The target is protein TonB.

Target sequence: MKYFVLFFVFVLAGCSSTHIDTSSNIIYVNTETDSPAKWVVKIEPKYPTDAFEQSIEGYLKFRAVINHRGALENIEVIESSPKGVFEFEGLRALKFWRFKPALLNGKLVKVEYQDKLVWKLNN

Starting minibinder sequence: NEEEELEEEMERIANKVAREVKNKSDKVQDAFAEILDDVFAGGSDDTKLERIRKFKERLKEVMKMGDFSEELREDVRQFISQ

Folding the sequences together gives this model.
Amino acid sequence: MKYFVLFFVFVLAGCSSTHIDTSSNIIYVNTETDSPAKWVVKIEPKYPTDAFEQSIEGYLKFRAVINHRGALENIEVIESSPKGVFEFEGLRALKFWRFKPALLNGKLVKVEYQDKLVWKLNN
Amino acid sequence: NEEEELEEEMERIANKVAREVKNKSDKVQDAFAEILDDVFAGGSDDTKLERIRKFKERLKEVMKMGDFSEELREDVRQFISQ
Repeated sequence: MKYFVLFFVFVLAGCSSTHIDTSSNIIYVNTETDSPAKWVVKIEPKYPTDAFEQSIEGYLKFRAVINHRGALENIEVIESSPKGVFEFEGLRALKFWRFKPALLNGKLVKVEYQDKLVWKLNN
Repeated sequence: NEEEELEEEMERIANKVAREVKNKSDKVQDAFAEILDDVFAGGSDDTKLERIRKFKERLKEVMKMGDFSEELREDVRQFISQ
């Protein structure tokens, strides 16, 4: 199963970085790099007004790539519940997420990333 | 060290500003996102102090573009004065 993820993550995105990324944009597994990417700016999304007023809770699962600049790119929604409720505010918040980029052999590399945004009410 | 402490404070301020910026116009949001790209970009030749100065200068401009809470304005003023 793990090899299946690695094979699938062999997806490339364009790149020439400061030191590296020669021929193609190999996407690595973050925890297998020498210096894994780590969040620096990570904010909560806004609660959509209509959802808040109707007491609708939910989540958005996504996958993305942390690029050489430490920003999320190629963001794909894996699952959302309820559909059409949280996507806009979720994706908007991700615009501001920043990471220290990952390093492998002293070079900036792209790494896979997945996360779940949760909207929950504390009544 | 002092530079690391200032960088950590910059990161904290960036998070506080981002929480309010997400509720502002697309123009304000885009301007702040550009600051984050410029300041936190991997591979930059800038030193930590140069990045902090750039952040302070650019943040002043963003704070003028939107209607931010007085609490945030005070926090930003204190950070800039450091």

All structures and binding outcomes described here are computed predictions, and none comes from an experiment.

## Variant 1

Phe40→Ser replaces a binder loop residue that rests against TonB Val40 and Val41. The modelled interaction gets weaker, so the starting design remains the incumbent. Serine hydrogen-bonds to the backbone of TonB Arg69, which probably cannot make up for uncovering two hydrophobic valines.

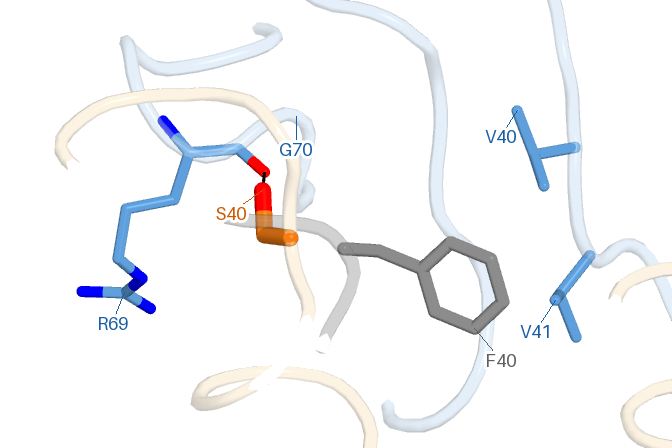
Phe40→Ser near TonB Val40, Val41 and Arg69, with the old side chain gray, the new one orange and target residues blue. In every panel, a dashed line is a polar contact in that particular model; the discussion ignores those that don't recur across predictions.

## Variant 2

Phe40→Arg/Gly42→Pro changes the same phenylalanine and a loop glycine that grazes TonB His68, Arg69, Pro101 and Leu108. The pair is predicted to impair binding severely, and the binder cannot be placed reliably. Lost aromatic packing, a positive charge near target arginines or a stiffened loop could each contribute.

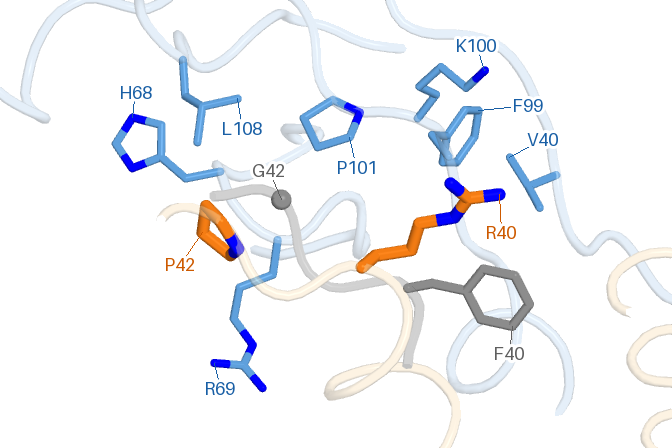
Phe40→Arg/Gly42→Pro near TonB Val40, His68, Arg69 and Pro101.

## Variant 3

Glu11→Tyr/Ala41→Asp alters a helix 1 residue lying against TonB Val40 and a loop residue that brushes TonB Arg69. The modelled interface improves, and this variant becomes the incumbent. Tyrosine contacts both Val40 and Lys100 of the target, while aspartate settles against Arg69. A broader packing surface and a complementary charge are both plausible benefits, but their shares cannot be separated.

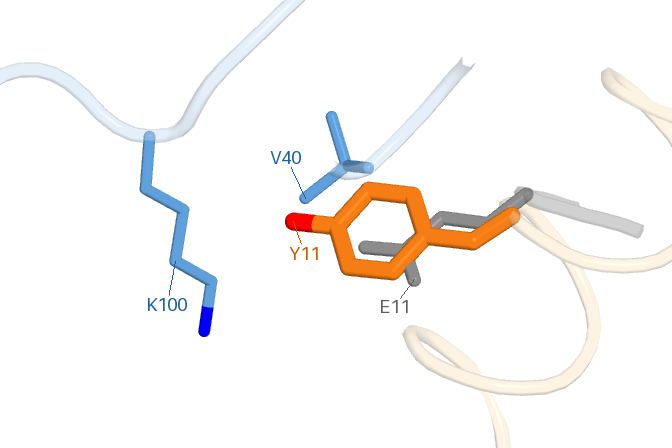
Glu11→Tyr beside TonB Val40 and Lys100.

## Variant 4

Tyr11→Asp/Asp41→Ala exchanges the ring on TonB Val40 and Lys100 and the acid on TonB Arg69. The modelled interaction gets weaker. Binder Asp11 reaches only the valine, Ala41 scarcely meets the arginine, and binder Glu7 loses a salt bridge to TonB Lys100. This supports the value of the previous pair without isolating either member.

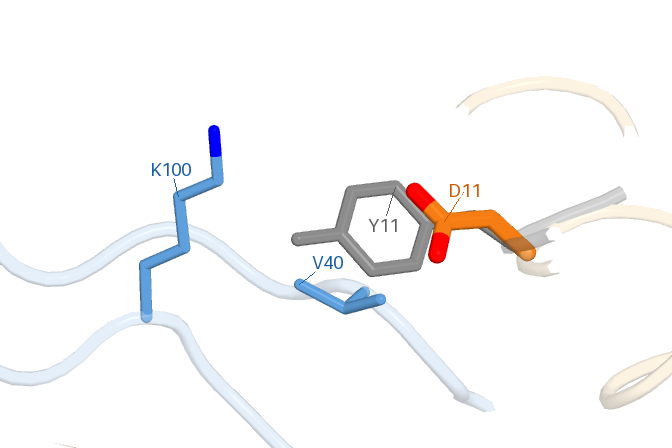
Tyr11→Asp beside TonB Val40 and Lys100.

## Variant 5

Val21→His/Ala33→Trp changes a helix 1 valine touching TonB Phe96 and a helix 2 alanine at the fringe of TonB Phe96 and Arg98. The modelled interface deteriorates sharply. Tryptophan reaches Phe96, but histidine finds no lasting contact, and binder Ala18, Gln29 and Asp37 lose interactions. The larger side chains may keep the helices from seating closely.

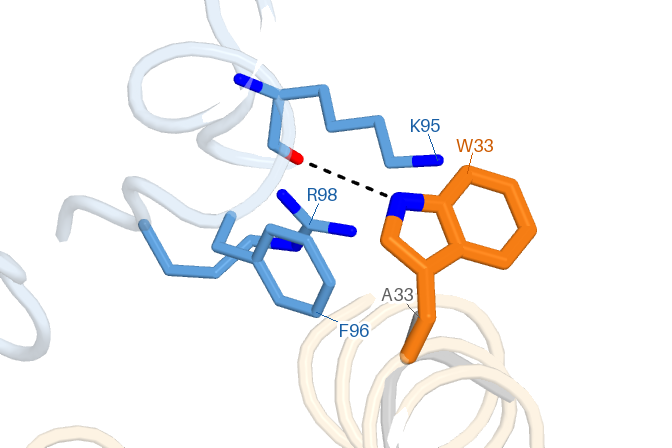
Ala33→Trp near TonB Lys95, Phe96 and Arg98, with the earlier binder overlaid on the variant's pose.

## Variant 6

Tyr11→Arg/Asp37→Glu/Asp41→Tyr replaces the ring on TonB Val40 and Lys100, a helix 2 acid bridging to TonB Arg69 and Arg98, and the loop acid beside Arg69. The modelled interaction gets much weaker, with no dependable arrangement of the complex. A more positive binder face plausibly suits this basic site poorly, though no single mutation can be blamed.

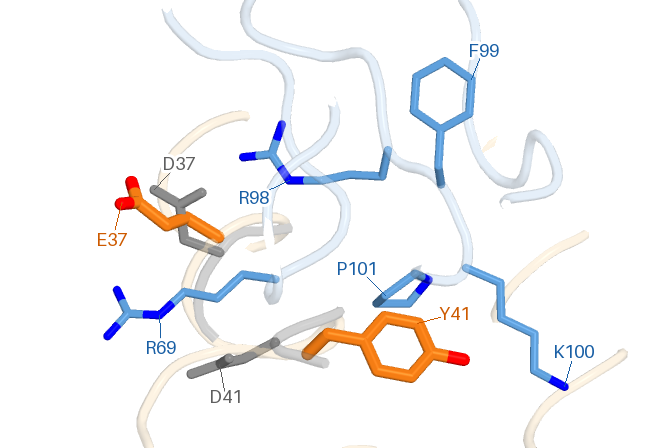
Asp37→Glu/Asp41→Tyr near TonB Arg69 and Arg98.

## Variant 7

Asn15→Gln lengthens a helix 1 amide that hydrogen-bonds to the backbone of TonB Val40 and Lys42 and touches Val41. Predicted binding is essentially unchanged, and the incumbent stays. Glutamine keeps only the bond to Lys42. New contacts elsewhere, including binder Arg19 against TonB Ile43, may offset the losses.

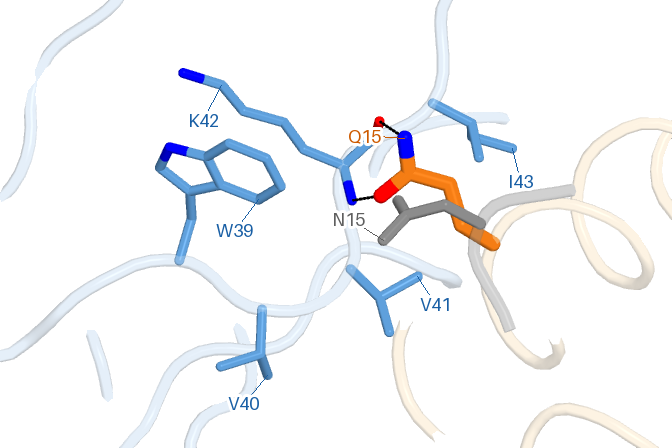
Asn15→Gln beside TonB Val40, Val41 and Lys42.

## Variant 8

Phe40→Trp enlarges the loop aromatic, which in the incumbent lies against TonB Val41 and Arg98. The mutation is predicted to impair binding. Tryptophan contacts TonB Val40 instead, and the salt bridge from binder Glu7 to TonB Lys100 disappears. Ring size and shape appear to matter here, beyond aromatic character alone.

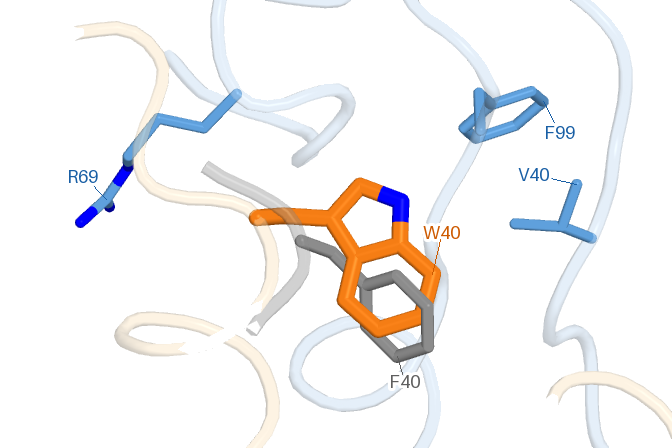
Phe40→Trp near TonB Val40, Arg69 and Phe99, with the earlier binder overlaid on the variant's pose.

## Variant 9

Asn23→Gln/Gln29→Arg/Leu36→Asp spans two helices. On helix 1, Asn23 skims TonB Lys46; on helix 2, Gln29 engages TonB Arg92 and Phe96, and Leu36 covers TonB Phe96 and Arg98. The modelled interface deteriorates greatly, leaving the binder's position uncertain. Likely liabilities are a carboxylate where leucine met an aromatic ring and an arginine facing another arginine.

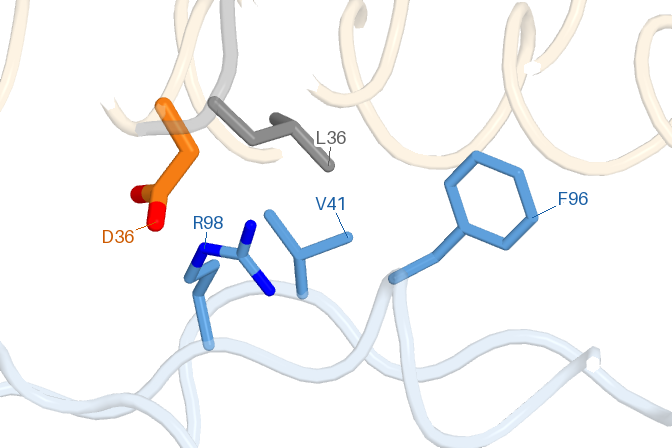
Leu36→Asp near TonB Val41, Phe96 and Arg98, with the variant overlaid on the earlier design's pose.

## Variant 10

Ala18→Met/Leu36→Tyr/Phe40→Trp enlarges a helix 1 alanine on TonB Ile43 along with the two residues covering TonB Val41, Phe96 and Arg98. The combination is predicted to impair binding heavily. No trustworthy complex emerges, so overcrowding of a close-fitting surface is only a possible explanation.

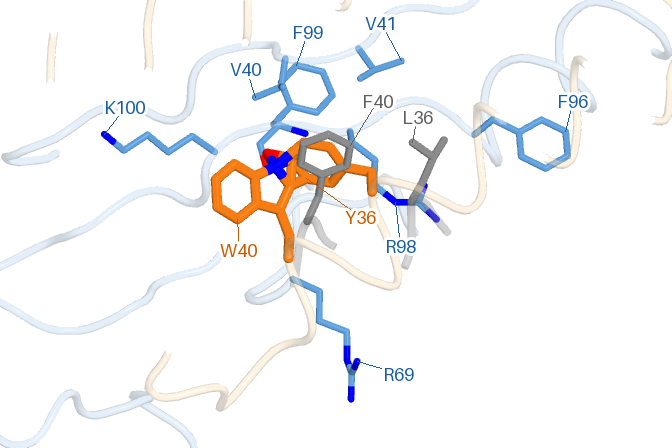
Leu36→Tyr/Phe40→Trp near TonB Val40, Val41, Phe96 and Arg98.

## Variant 11

Glu8→Lys reverses the charge of a helix 1 residue with no persistent target contact. The modelled interaction gets stronger, and the mutation is carried forward. Lysine also stays clear of the target, although binder Arg19 now meets TonB Ile43 and binder Lys22 meets TonB Pro45. The effect may be indirect, since contacts at the mutated position do not explain it.

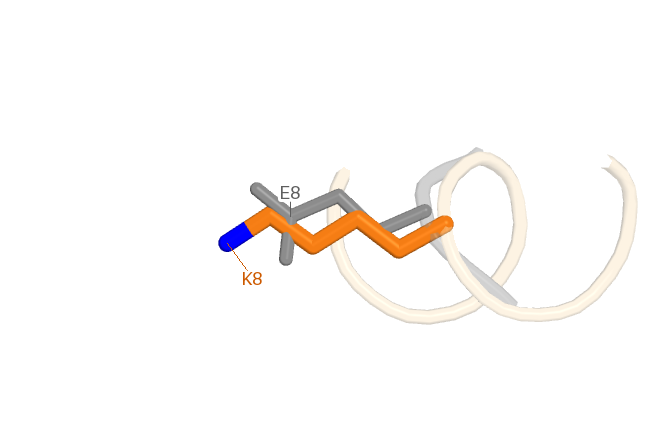
Glu8→Lys, with no TonB residue near enough to be drawn.

## Variant 12

Glu4→Asp/Ala33→Val/Gln82→Asn changes two residues outside the interface, in helix 1 and at the C-terminus, plus the alanine that touches TonB Phe96 and bonds through its backbone to TonB Arg98. The set is predicted to improve binding, and all three mutations enter the incumbent. Valine lies against both Lys95 and Phe96 of the target. Its modest extra hydrophobic bulk is a plausible cause, but it is not tested alone.

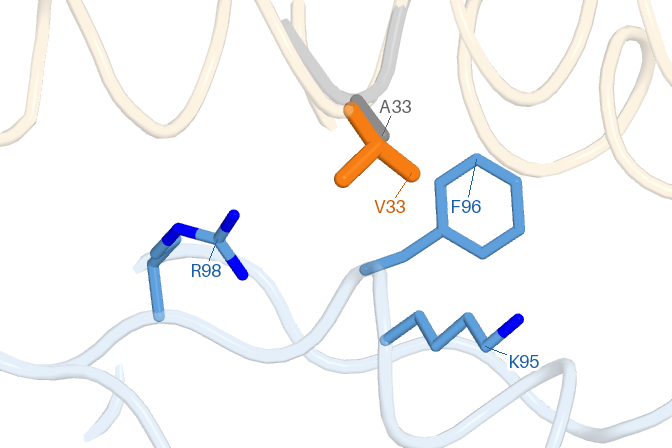
Ala33→Val beside TonB Lys95, Phe96 and Arg98.

## Variant 13

Phe40→Glu puts an acid in place of the ring now spanning TonB Val40, Val41 and Arg98. The modelled interface deteriorates. Glutamate turns to TonB Lys100 and Pro101, forming a salt bridge with the lysine, while binder Tyr11, Ala18 and Arg19 lose packing. As with serine, a new polar bond seems a poor trade for the ring.

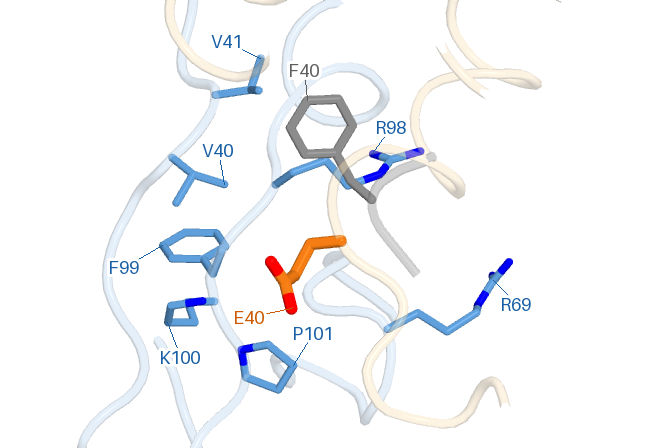
Phe40→Glu near TonB Val40, Arg98, Lys100 and Pro101.

## Variant 14

Asn15→Leu swaps the amide bonded to the backbone of TonB Val40 and Lys42 for a hydrocarbon of similar size. The modelled interaction gets weaker. Leucine leans on TonB Ile43, but its side chain cannot hydrogen-bond. Given that glutamine is tolerated, bonding to the target backbone appears to be this position's main role.

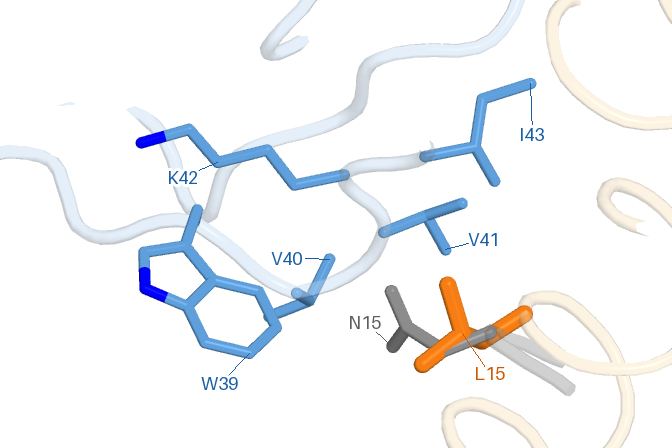
Asn15→Leu beside TonB Val40, Lys42 and Ile43.

## Variant 15

Leu36→Tyr alone replaces the helix 2 leucine on TonB Phe96 and Arg98. A large deterioration of the modelled interface follows. Tyrosine keeps Arg98 but trades Phe96 for TonB Val41, and binder Tyr11 and Asn15 both lose contacts. The longer side chain probably disturbs the seating of helix 1.

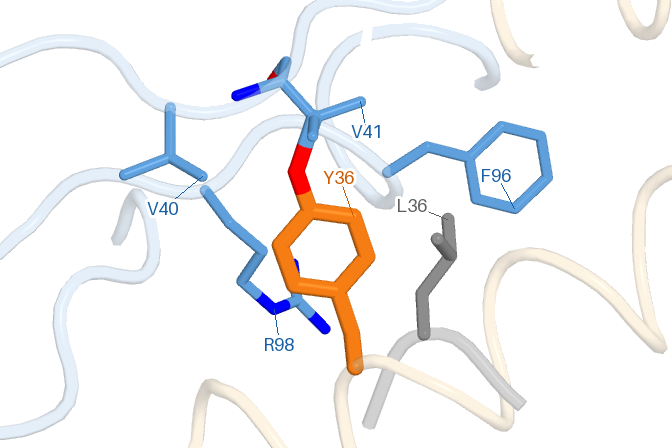
Leu36→Tyr among TonB Val41, Phe96 and Arg98.

## Variant 16

Val21→Asn/Phe32→Ile/Val33→Trp changes three helical residues surrounding TonB Phe96, the last also touching TonB Lys95. The modelled interaction gets far weaker. Asparagine and isoleucine make no stable contact, tryptophan retains only Lys95, and binder Lys22 releases TonB Ile43 and Glu44. Dismantling the hydrophobic pocket around Phe96 is the likely cause.

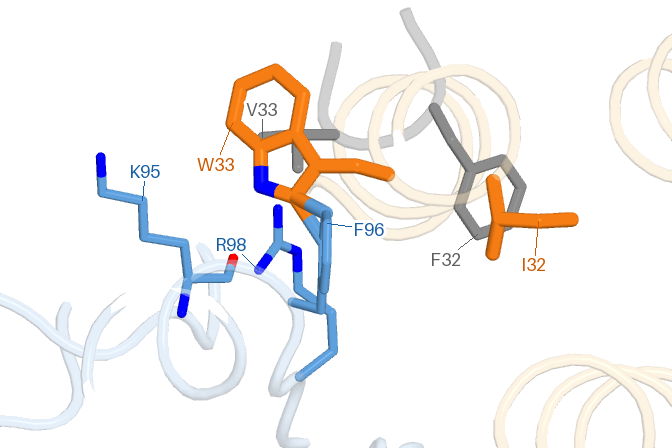
Phe32→Ile/Val33→Trp near TonB Lys95, Phe96 and Arg98.

## Variant 17

Val21→Tyr introduces a ring where the helix 1 valine meets TonB Phe96. It is predicted to impair binding greatly. Tyrosine still touches Phe96, and helix 2 gains contacts with TonB Arg92 and Lys95, while binder Arg19 leaves TonB Ile43. These shifts do not readily explain so large an effect, though the added bulk may distort the fit.

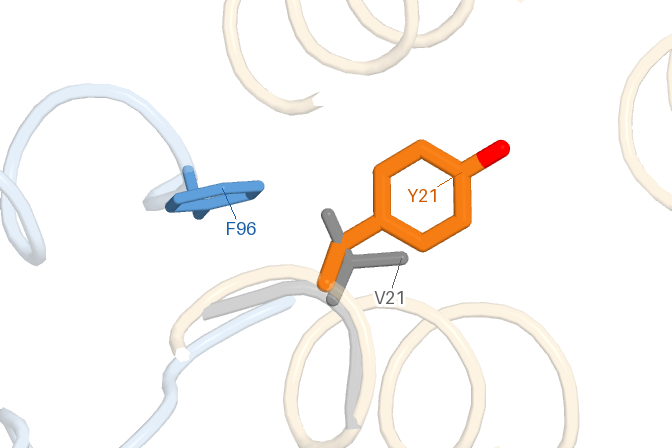
Val21→Tyr beside TonB Phe96.

## Variant 18

Asn15→Ser/Asn23→Ser/Phe40→Trp alters the amide bonded to the target backbone, the asparagine skimming TonB Lys46, and the ring on TonB Val40, Val41 and Arg98. The modelled interface deteriorates. Tryptophan preserves the ring's contacts and adds a hydrogen bond to the backbone of TonB Phe99, but both serines hardly reach the target. Losing the bonds from binder Asn15 may contribute, as may tryptophan, which is unfavorable alone in variant 8.

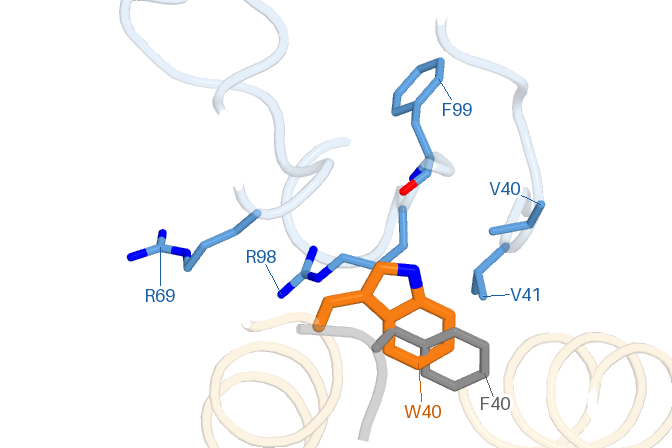
Phe40→Trp near TonB Val40, Val41, Arg98 and Phe99.

## Variant 19

Val33→Glu/Asp41→Lys replaces the valine on TonB Lys95 and Phe96 and the loop acid now salt-bridged to TonB Arg69. The modelled interaction gets much weaker. Glutamate touches only Lys95, while lysine stays against Arg69 without a salt bridge. Reduced cover of Phe96 and repulsion between like charges could both be responsible.

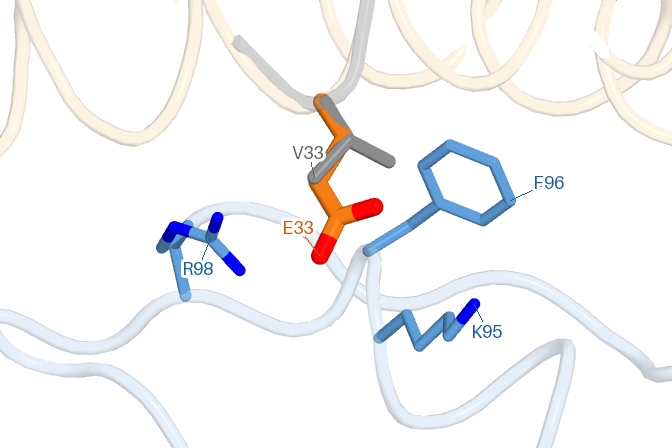
Val33→Glu near TonB Lys95, Phe96 and Arg98, with the earlier binder overlaid on the variant's pose.

## Final design

The best design is variant 12, which carries Glu4→Asp/Glu8→Lys/Glu11→Tyr/Ala33→Val/Ala41→Asp/Gln82→Asn. Its modelled interaction is far stronger than that of the starting design, and its interface is predicted with confidence.

Final sequence: NEEDELEKEMYRIANKVAREVKNKSDKVQDAFVEILDDVFDGGSDDTKLERIRKFKERLKEVMKMGDFSEELREDVRQFISN

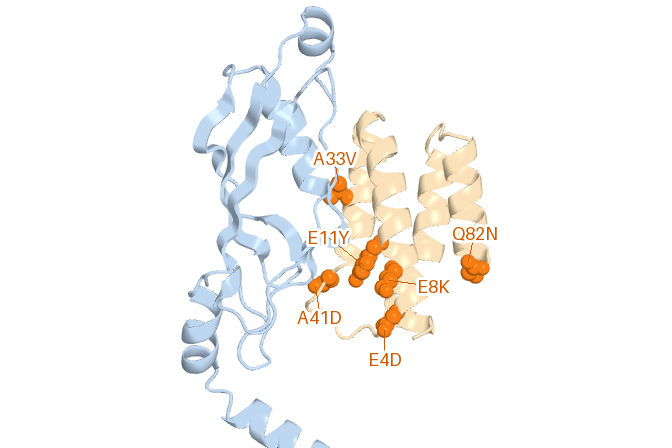
The final complex, with TonB pale blue, the binder pale orange and side chains that differ from the start as orange spheres.

The predictions favor a snug hydrophobic pocket around TonB Phe96, built from binder Ala18, Val21, Phe32, Val33 and Leu36. Along the target strand, they favor binder Phe40 over TonB Val40 and Val41, an amide at binder position 15 to bond with the backbone, and probably binder Tyr11 against TonB Val40 and Lys100. Acids complement the basic rim: binder Glu7, Asp26, Asp37 and Asp41 pair with TonB Lys100, Arg92, Arg98 and Arg69, respectively.

The predictions disfavor tyrosine at binder positions 21 and 36, leucine at 15, and polar or larger replacements at 40. Combined mutations also caution, less conclusively, against tryptophan or charged residues in the pocket and against giving up the acid at binder position 41.